Scientist: The target is the AP complex sigma subunit from Mesangiospermae: MIKAVMVINTLGKPRLSKFYEFQPAEKQQELIRHVYAVLSNRPENVSNFIRSLGSIFGQDTRLVYKHYATLYFVFLFDNSENELAMLDLIQVFVETLDKCFRSVCELDVVFNYSKMHTILDEIILGGQVLETDSVEVMKAIEEITKLESTTSASTLINKSIPSWWAR

The starting design is a 70-residue minibinder: SMSREEKIDYIEELLDIIAQYLEKLSRIIAEDERSGEVPQAEIEATKREREAMRALYNETMAKLRALQRQ

Computed backbone of the complex, before any changes:
């Protein structure tokens, strides 16, 4: 099964995380920090597969990632999943995001939390792969978004502003 | 409640992601103008979004400078 999906920037800040196995919030943050430590220390000329992780991840946990712009896209999975299929699935996820946001960036991820999870749920549900074809994922997303109003990025940021900001 | 240092970190992070988005919007506008295949109304809508985001960036920068003066 897929255990988690993470989107982490090149400075180690999490932009999106979804755990398909329950983890307490403190453990989630610990796992994210360790993933970043592994990725940030990795040479650029090696494969995007990491088959041996520290004991914190459990015994059969593997990692694949894709570096896109300022973001690392990360899948954590067990031995039941094929590593090359997981890389293809990351590519499907990134391609879908690029179609939805036109050159997806950190702001798109941070301020469109609901839509990020909707896109993930069309690809992965309960740690199981649902769809591997980006065209089919886009069809499903387009049908869902017909029912939702479009909101500008500036409006989304203004709604999330802390109370101390407005003064 | 957030400390002054925590507020500064929040604002610096927000400025960075707004700046990335402004760069993206500028690329989109340039590509759309160059292609000649995008309706002018869509280009103008993107330009309006960029101006709104620039205004937000400038307001955010002013908040940062006010906190740094304390």
């Amino acid at each position: 099964m897929i255990k988690a999906v993470m989107v982490i920037n090149t400075l180690g800040k999490p932009r999106l995380s979804k755990f398909y196995e329950f983890q307490p919030a403190e453990k989630q943050q610990e796992l994210i920090r360790h993933v970043y430590a592994v990725l940030s220390n990795r040479p650029e000329n090696v494969s995007n597969f990491i088959r041996s992780l520290g004991s914190i991840f459990g015994q059969d946990t593997r990692l694949v990632y894709k570096h896109y712009a300022t973001l690392y896209f990360v899948f954590l999975f067990d031995n039941s999943e094929n590593e090359l299929a997981m890389l293809d699935l990351i590519q499907v996820f990134v391609e879908t995001l690029d179609k939805c946001f036109r050159s997806v960036c950190e702001l798109d991820v941070v301020f469109n939390y609901s839509k990020m999870h909707t896109i993930l749920d069309e690809i992965i549900l309960g740690g199981q792969v649902l769809e591997t074809d980006s065209v089919e994922v886009m069809k499903a997303i387009e049908e869902i978004t017909k029912l939702e109003s479009t909101t500008s990025a500036s409006t989304l940021i203004n709604k999330s502003i802390p109370s101390w900001w407005a003064r | 409640s957030m400390s002054r240092e925590e507020k500064i970190d929040y604002i610096e992070e927000l400025l960075d992601i707004i700046a990335q988005y402004l760069e993206k919007l500028s690329r989109i506008i340039a590509e759309d103008e160059r292609s000649g295949e995008v309706p002018q109304a869509e280009i103008e809508a993107t330009k309006r979004e960029r101006e709104a985001m620039r205004a937000l960036y400038n307001e955010t920068m002013a908040k940062l400078r006010a906190l740094q003066r304390q």

Where do they meet?

Colleague: Binder helix 1 runs from target R102 past E106, L107 and F111 to W164 and W165, while helix 2 faces the target between A153 and R167. All structures and binding effects here are computed predictions, with no experimental measurements behind them.

Scientist: How does Y10->V in the binder do?

Colleague: It scores below the start. The tyrosine, in helix 1, rests against target P162, W164 and W165, and the mutant cannot be placed reliably. Valine probably lacks the reach to cover those rings.

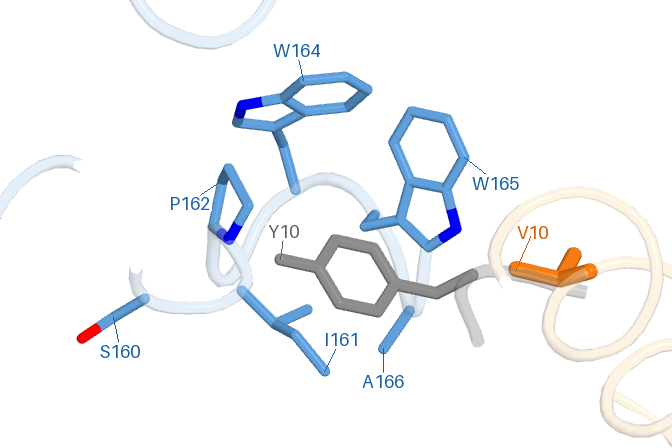
Y10->V near target P162, W164 and W165, with the old side chain gray, the new one orange and target residues blue. Here and below, any dashes link polar atoms that lie close in one sampled model; the text goes by what most predictions agree on, which may be fewer bonds.

Scientist: What about I28->K?

Colleague: That scores far below the start. Isoleucine lies against target R102, and with lysine the binding arrangement becomes uncertain. Replacing a nonpolar partner of arginine with another positive charge may cause repulsion.

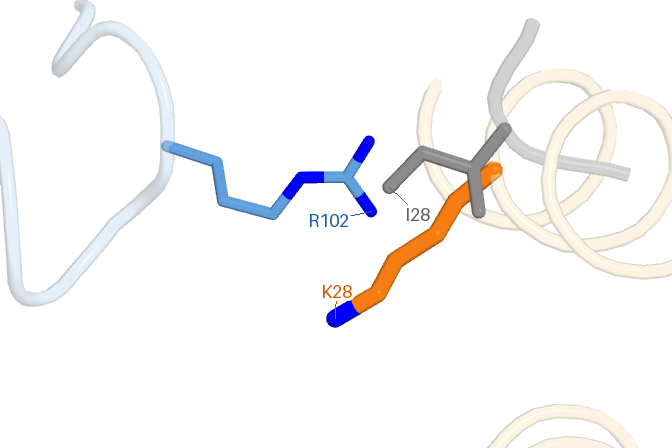
I28->K beside target R102.

Scientist: And Q20->E?

Colleague: The mutant falls below the start. Glutamine hydrogen-bonds to target T70 and E106, while glutamate gives no dependable complex. It cannot donate a side-chain hydrogen bond, and its charge likely repels E106.

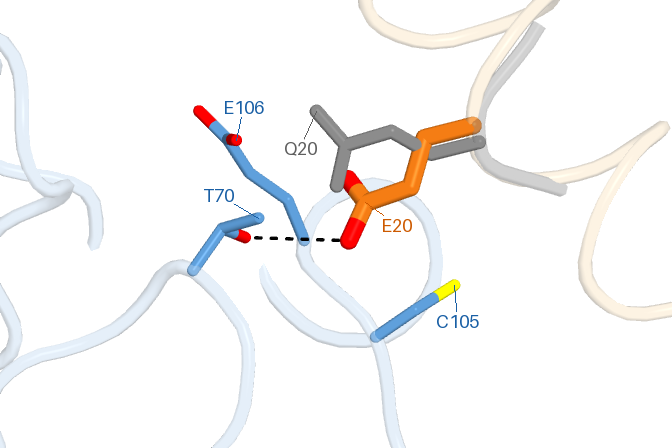
Q20->E with target T70, C105 and E106.

Scientist: What does L67->P do?

Colleague: It lands far below the start. This leucine, late in helix 2, only grazes target W164, so lost contact hardly explains why the mutant has no settled placement. Proline may disrupt the helix.

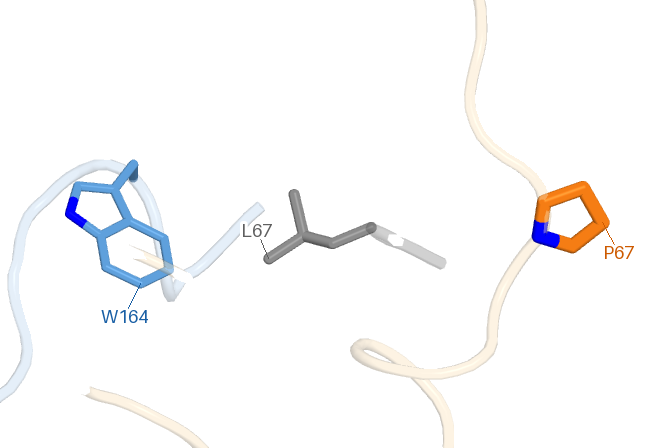
L67->P near target W164, overlaid on the earlier design's pose.

Scientist: How about K24->N?

Colleague: Far below the start. Lysine hydrogen-bonds to the backbone of target F101, R102 and S103, touches S103 and C105, and forms a salt bridge with D108. Asparagine, short and neutral, probably cannot span that network, and its placement is unresolved.

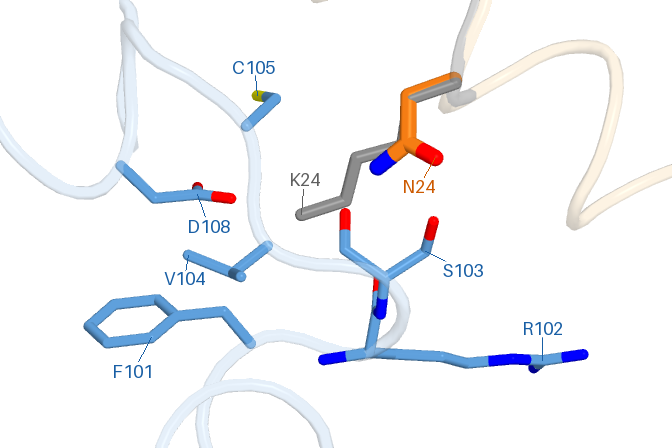
K24->N overlaid on the earlier design's pose, near target F101, R102, S103 and D108.

Scientist: And I11->W?

Colleague: It scores level with the start, so isoleucine stays. Both side chains contact target W164 and W165. Elsewhere, binder I17 gains target L107 while binder M53 loses target A153. There seems to be room for a larger ring, but no benefit.

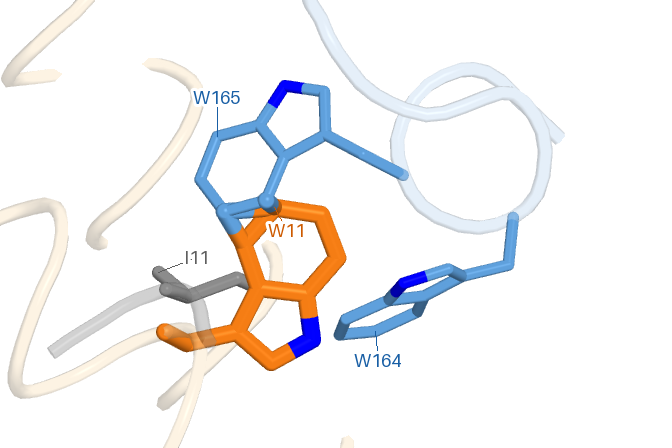
I11->W beside target W164 and W165.

Scientist: What happens with I17->Y?

Colleague: The design drops far below the start. Isoleucine sits against target E106 and F111, whereas tyrosine yields no trustworthy arrangement. Its long, rigid side chain may crowd this spot.

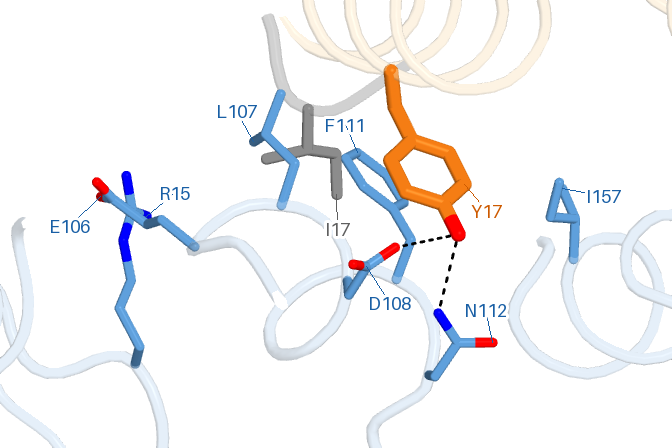
I17->Y among target E106, L107 and F111.

Scientist: And K7->Q?

Colleague: This one also scores far below the start, and how it would dock is unclear. Lysine, early in helix 1, lies against target W164. A positive charge near an aromatic ring can be favorable, which glutamine would forfeit, though this lone contact does not clearly explain so large a drop.

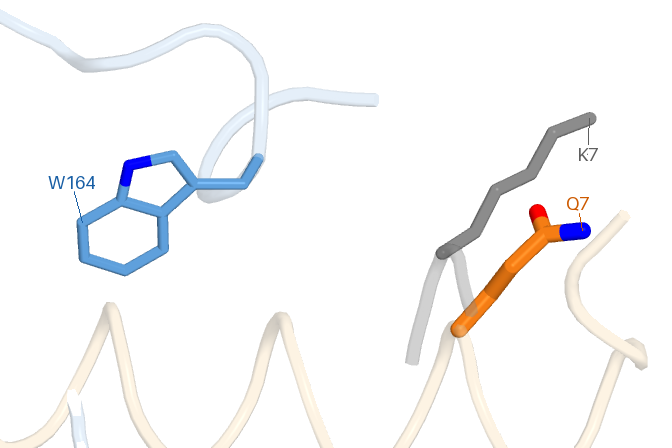
K7->Q beside target W164.

Scientist: How does L56->I fare?

Colleague: It scores above the start and becomes the best design so far. In helix 2, leucine touches target I157, whereas isoleucine touches S154. Binder E49 also gains a hydrogen bond to S154, and binder I17 adds target L107 and V110. Branching nearer the backbone may subtly reseat both helices.

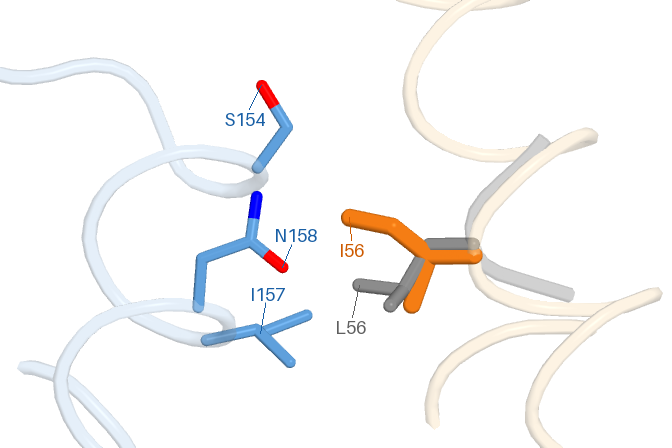
L56->I with target S154, I157 and N158.

Scientist: On that background, what about I17->L?

Colleague: It scores above the best design so far and is carried forward. Leucine keeps target E106, L107 and V110 but gives up F111. The contacts alone don't explain the gain; perhaps leucine's shape fits better, or its greater preference for helices helps.

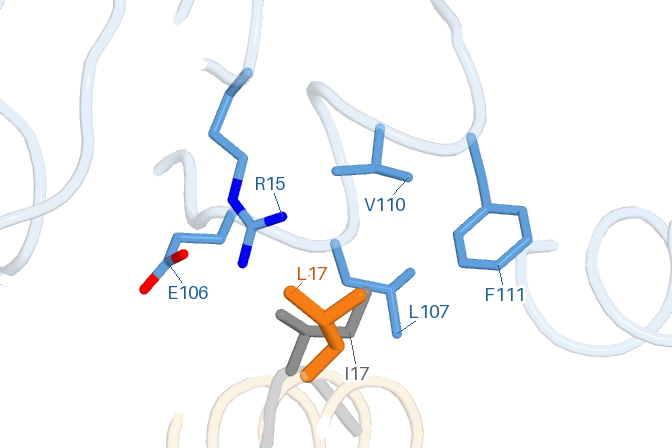
I17->L among target E106, L107, V110 and F111.

Scientist: And L17->R?

Colleague: That falls far below the best design so far. Leucine's contacts with target E106, L107 and V110 give way to an uncertain complex. Arginine could in principle pair with E106, but burying a long, charged side chain beside L107 and V110 probably costs more.

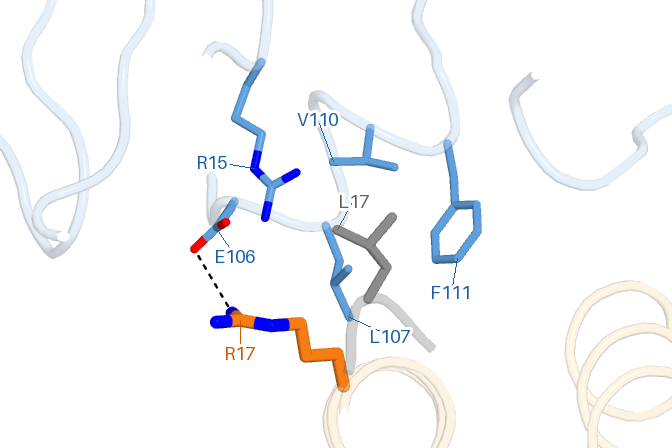
L17->R near target E106, L107 and V110.

Scientist: What does E13->P give?

Colleague: A mutant scoring far below the best design so far. Binder E13 now forms salt bridges with target K13 and R15, while proline holds no lasting contact. It removes the charge and likely distorts helix 1 too. Binder D16 is no longer close to the like-charged target E106, but any relief is evidently insufficient.

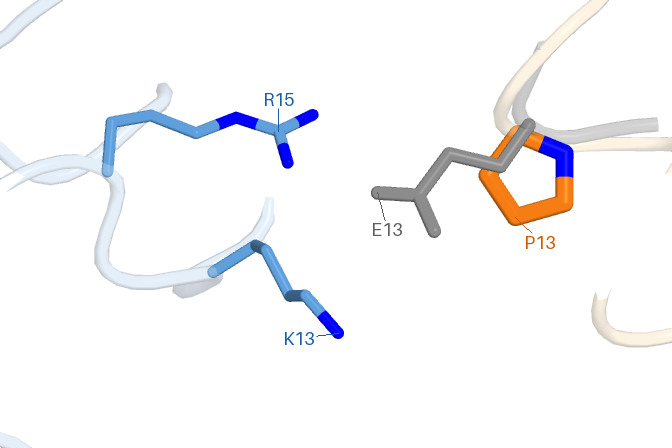
Binder E13->P beside target K13 and R15.

Scientist: How about D32->Y?

Colleague: It roughly ties with the best design so far and is not kept. Aspartate forms a salt bridge with target R102, which tyrosine only brushes. Binder E31 also loses its bridge to R102, but binder E49 forms one, leaving the backbone of target A153 and S154. Binder T46 gains a hydrogen bond to R102, and binder L14 a contact with target I157. The exchanges appear to cancel.

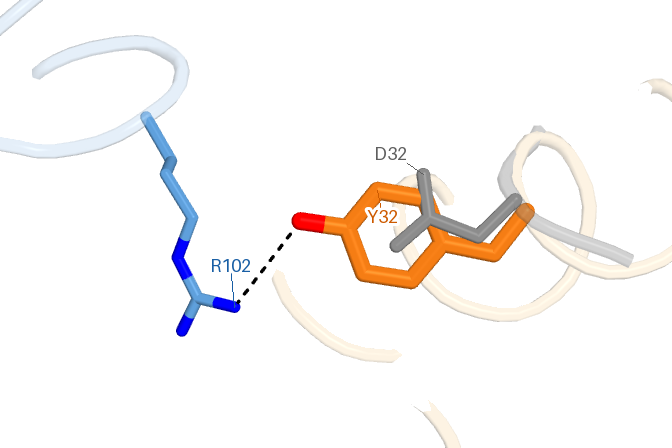
D32->Y beside target R102.

Scientist: What about K24->N, now with I56 and L17 in the binder?

Colleague: It scores far below the best design so far. Here asparagine hydrogen-bonds to target S103, but lysine's bonds to the backbone of F101 and R102 and its salt bridge with D108 are gone. Binder Q20 also stops packing against target E106, and binder E31 loses target R102. That supports a need for lysine's length and charge.

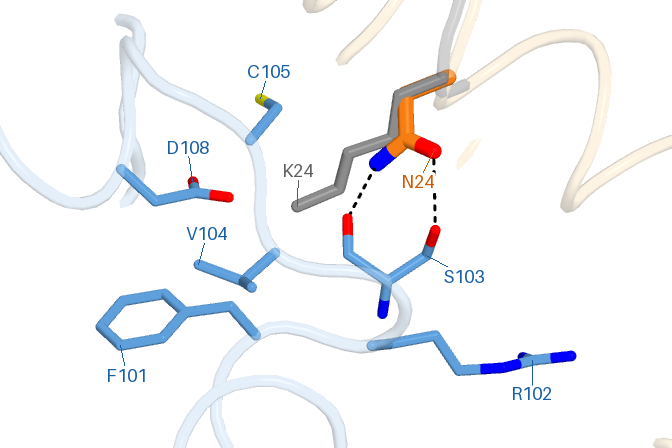
K24->N with target F101, R102, S103 and D108.

Scientist: And E13->D?

Colleague: This change scores above the best design so far and is retained. Aspartate, like glutamate, touches target K13 and forms salt bridges with K13 and R15, so the contacts don't explain the difference. A shorter side chain might lose less freedom on making the same bridges.

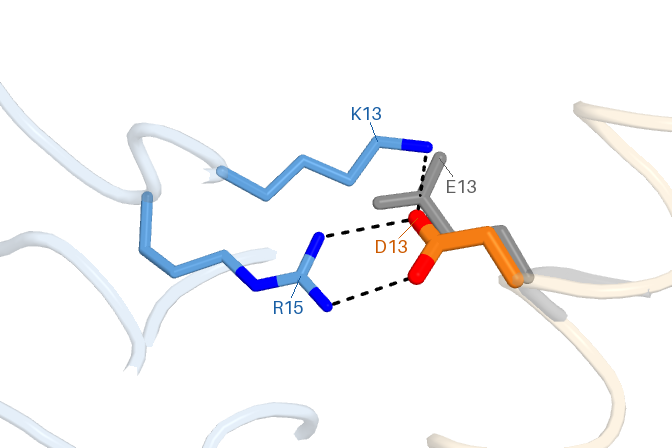
Binder E13->D beside target K13 and R15.

Scientist: What about E59->D?

Colleague: It comes out about even with the best design so far, and glutamate remains. Glutamate reaches from helix 2 to pair with target R167, whereas aspartate makes no persistent contact. That salt bridge seems to contribute little.

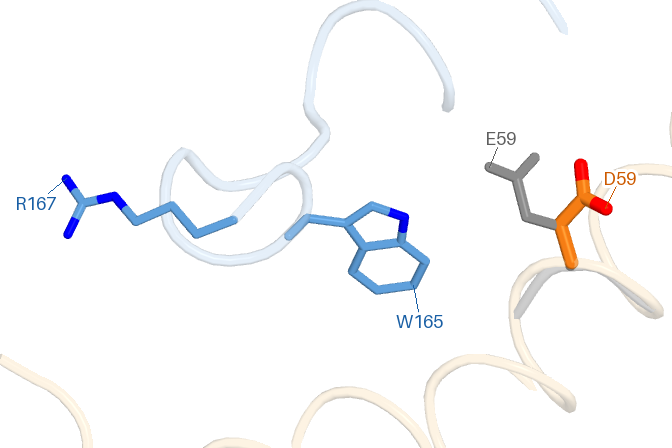
E59->D near target W165 and R167.

Scientist: And L17->Y?

Colleague: It scores far below the best design so far. Leucine now nestles among target R15, E106, L107 and V110, and the mutant has no convincing fit. As with the earlier tyrosine and arginine, the side chain is probably too large and polar for this space.

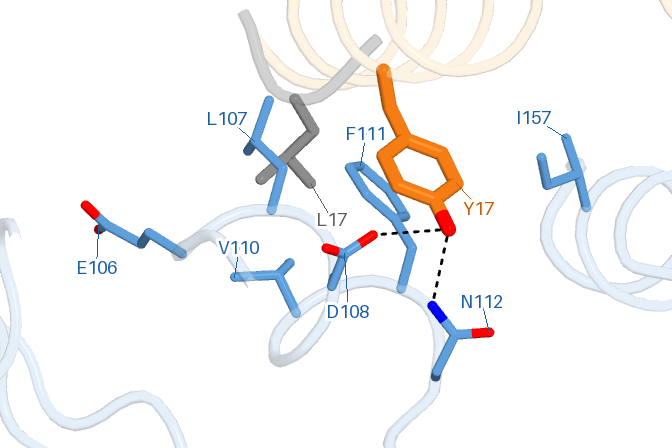
L17->Y among target E106, L107, V110 and F111.

Scientist: Which design is best overall?

Colleague: E13->D/I17->L/L56->I, which scores far above the start and has a confidently predicted interface. Its sequence is: SMSREEKIDYIEDLLDLIAQYLEKLSRIIAEDERSGEVPQAEIEATKREREAMRAIYNETMAKLRALQRQ

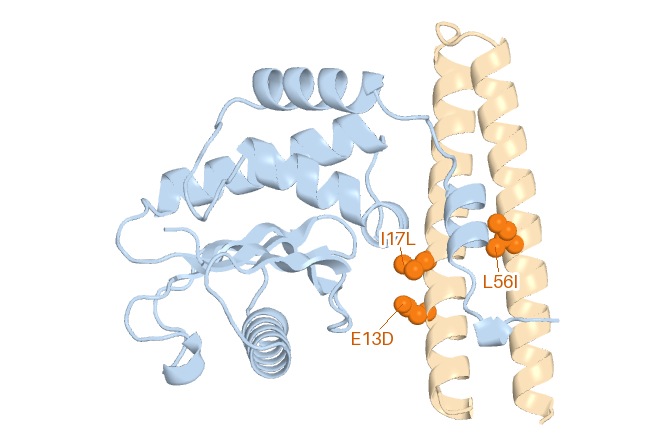
The whole final complex, with the target pale blue, the binder pale orange and the side chains of E13->D/I17->L/L56->I as orange spheres.

Scientist: So what does this target want from a binder?

Colleague: The predictions favor a medium-sized aliphatic side chain at binder position 17, leucine over isoleucine, against target L107 and V110. They favor an acid at 13, aspartate over glutamate, for target K13 and R15, and isoleucine at 56 beside target S154.

They also favor keeping binder K24 for target D108 and the nearby backbone, neutral Q20 for target E106, nonpolar I28 for target R102, and K7 and Y10 at the target's tryptophan patch. Binder positions 11, 32 and 59 tolerate the changes tried, without gain.

For predicted binding, avoid tyrosine or arginine at 17, shorter side chains at 7, 10 and 24, new charges at 20 or 28 that match the neighboring target charge, and proline in either helix.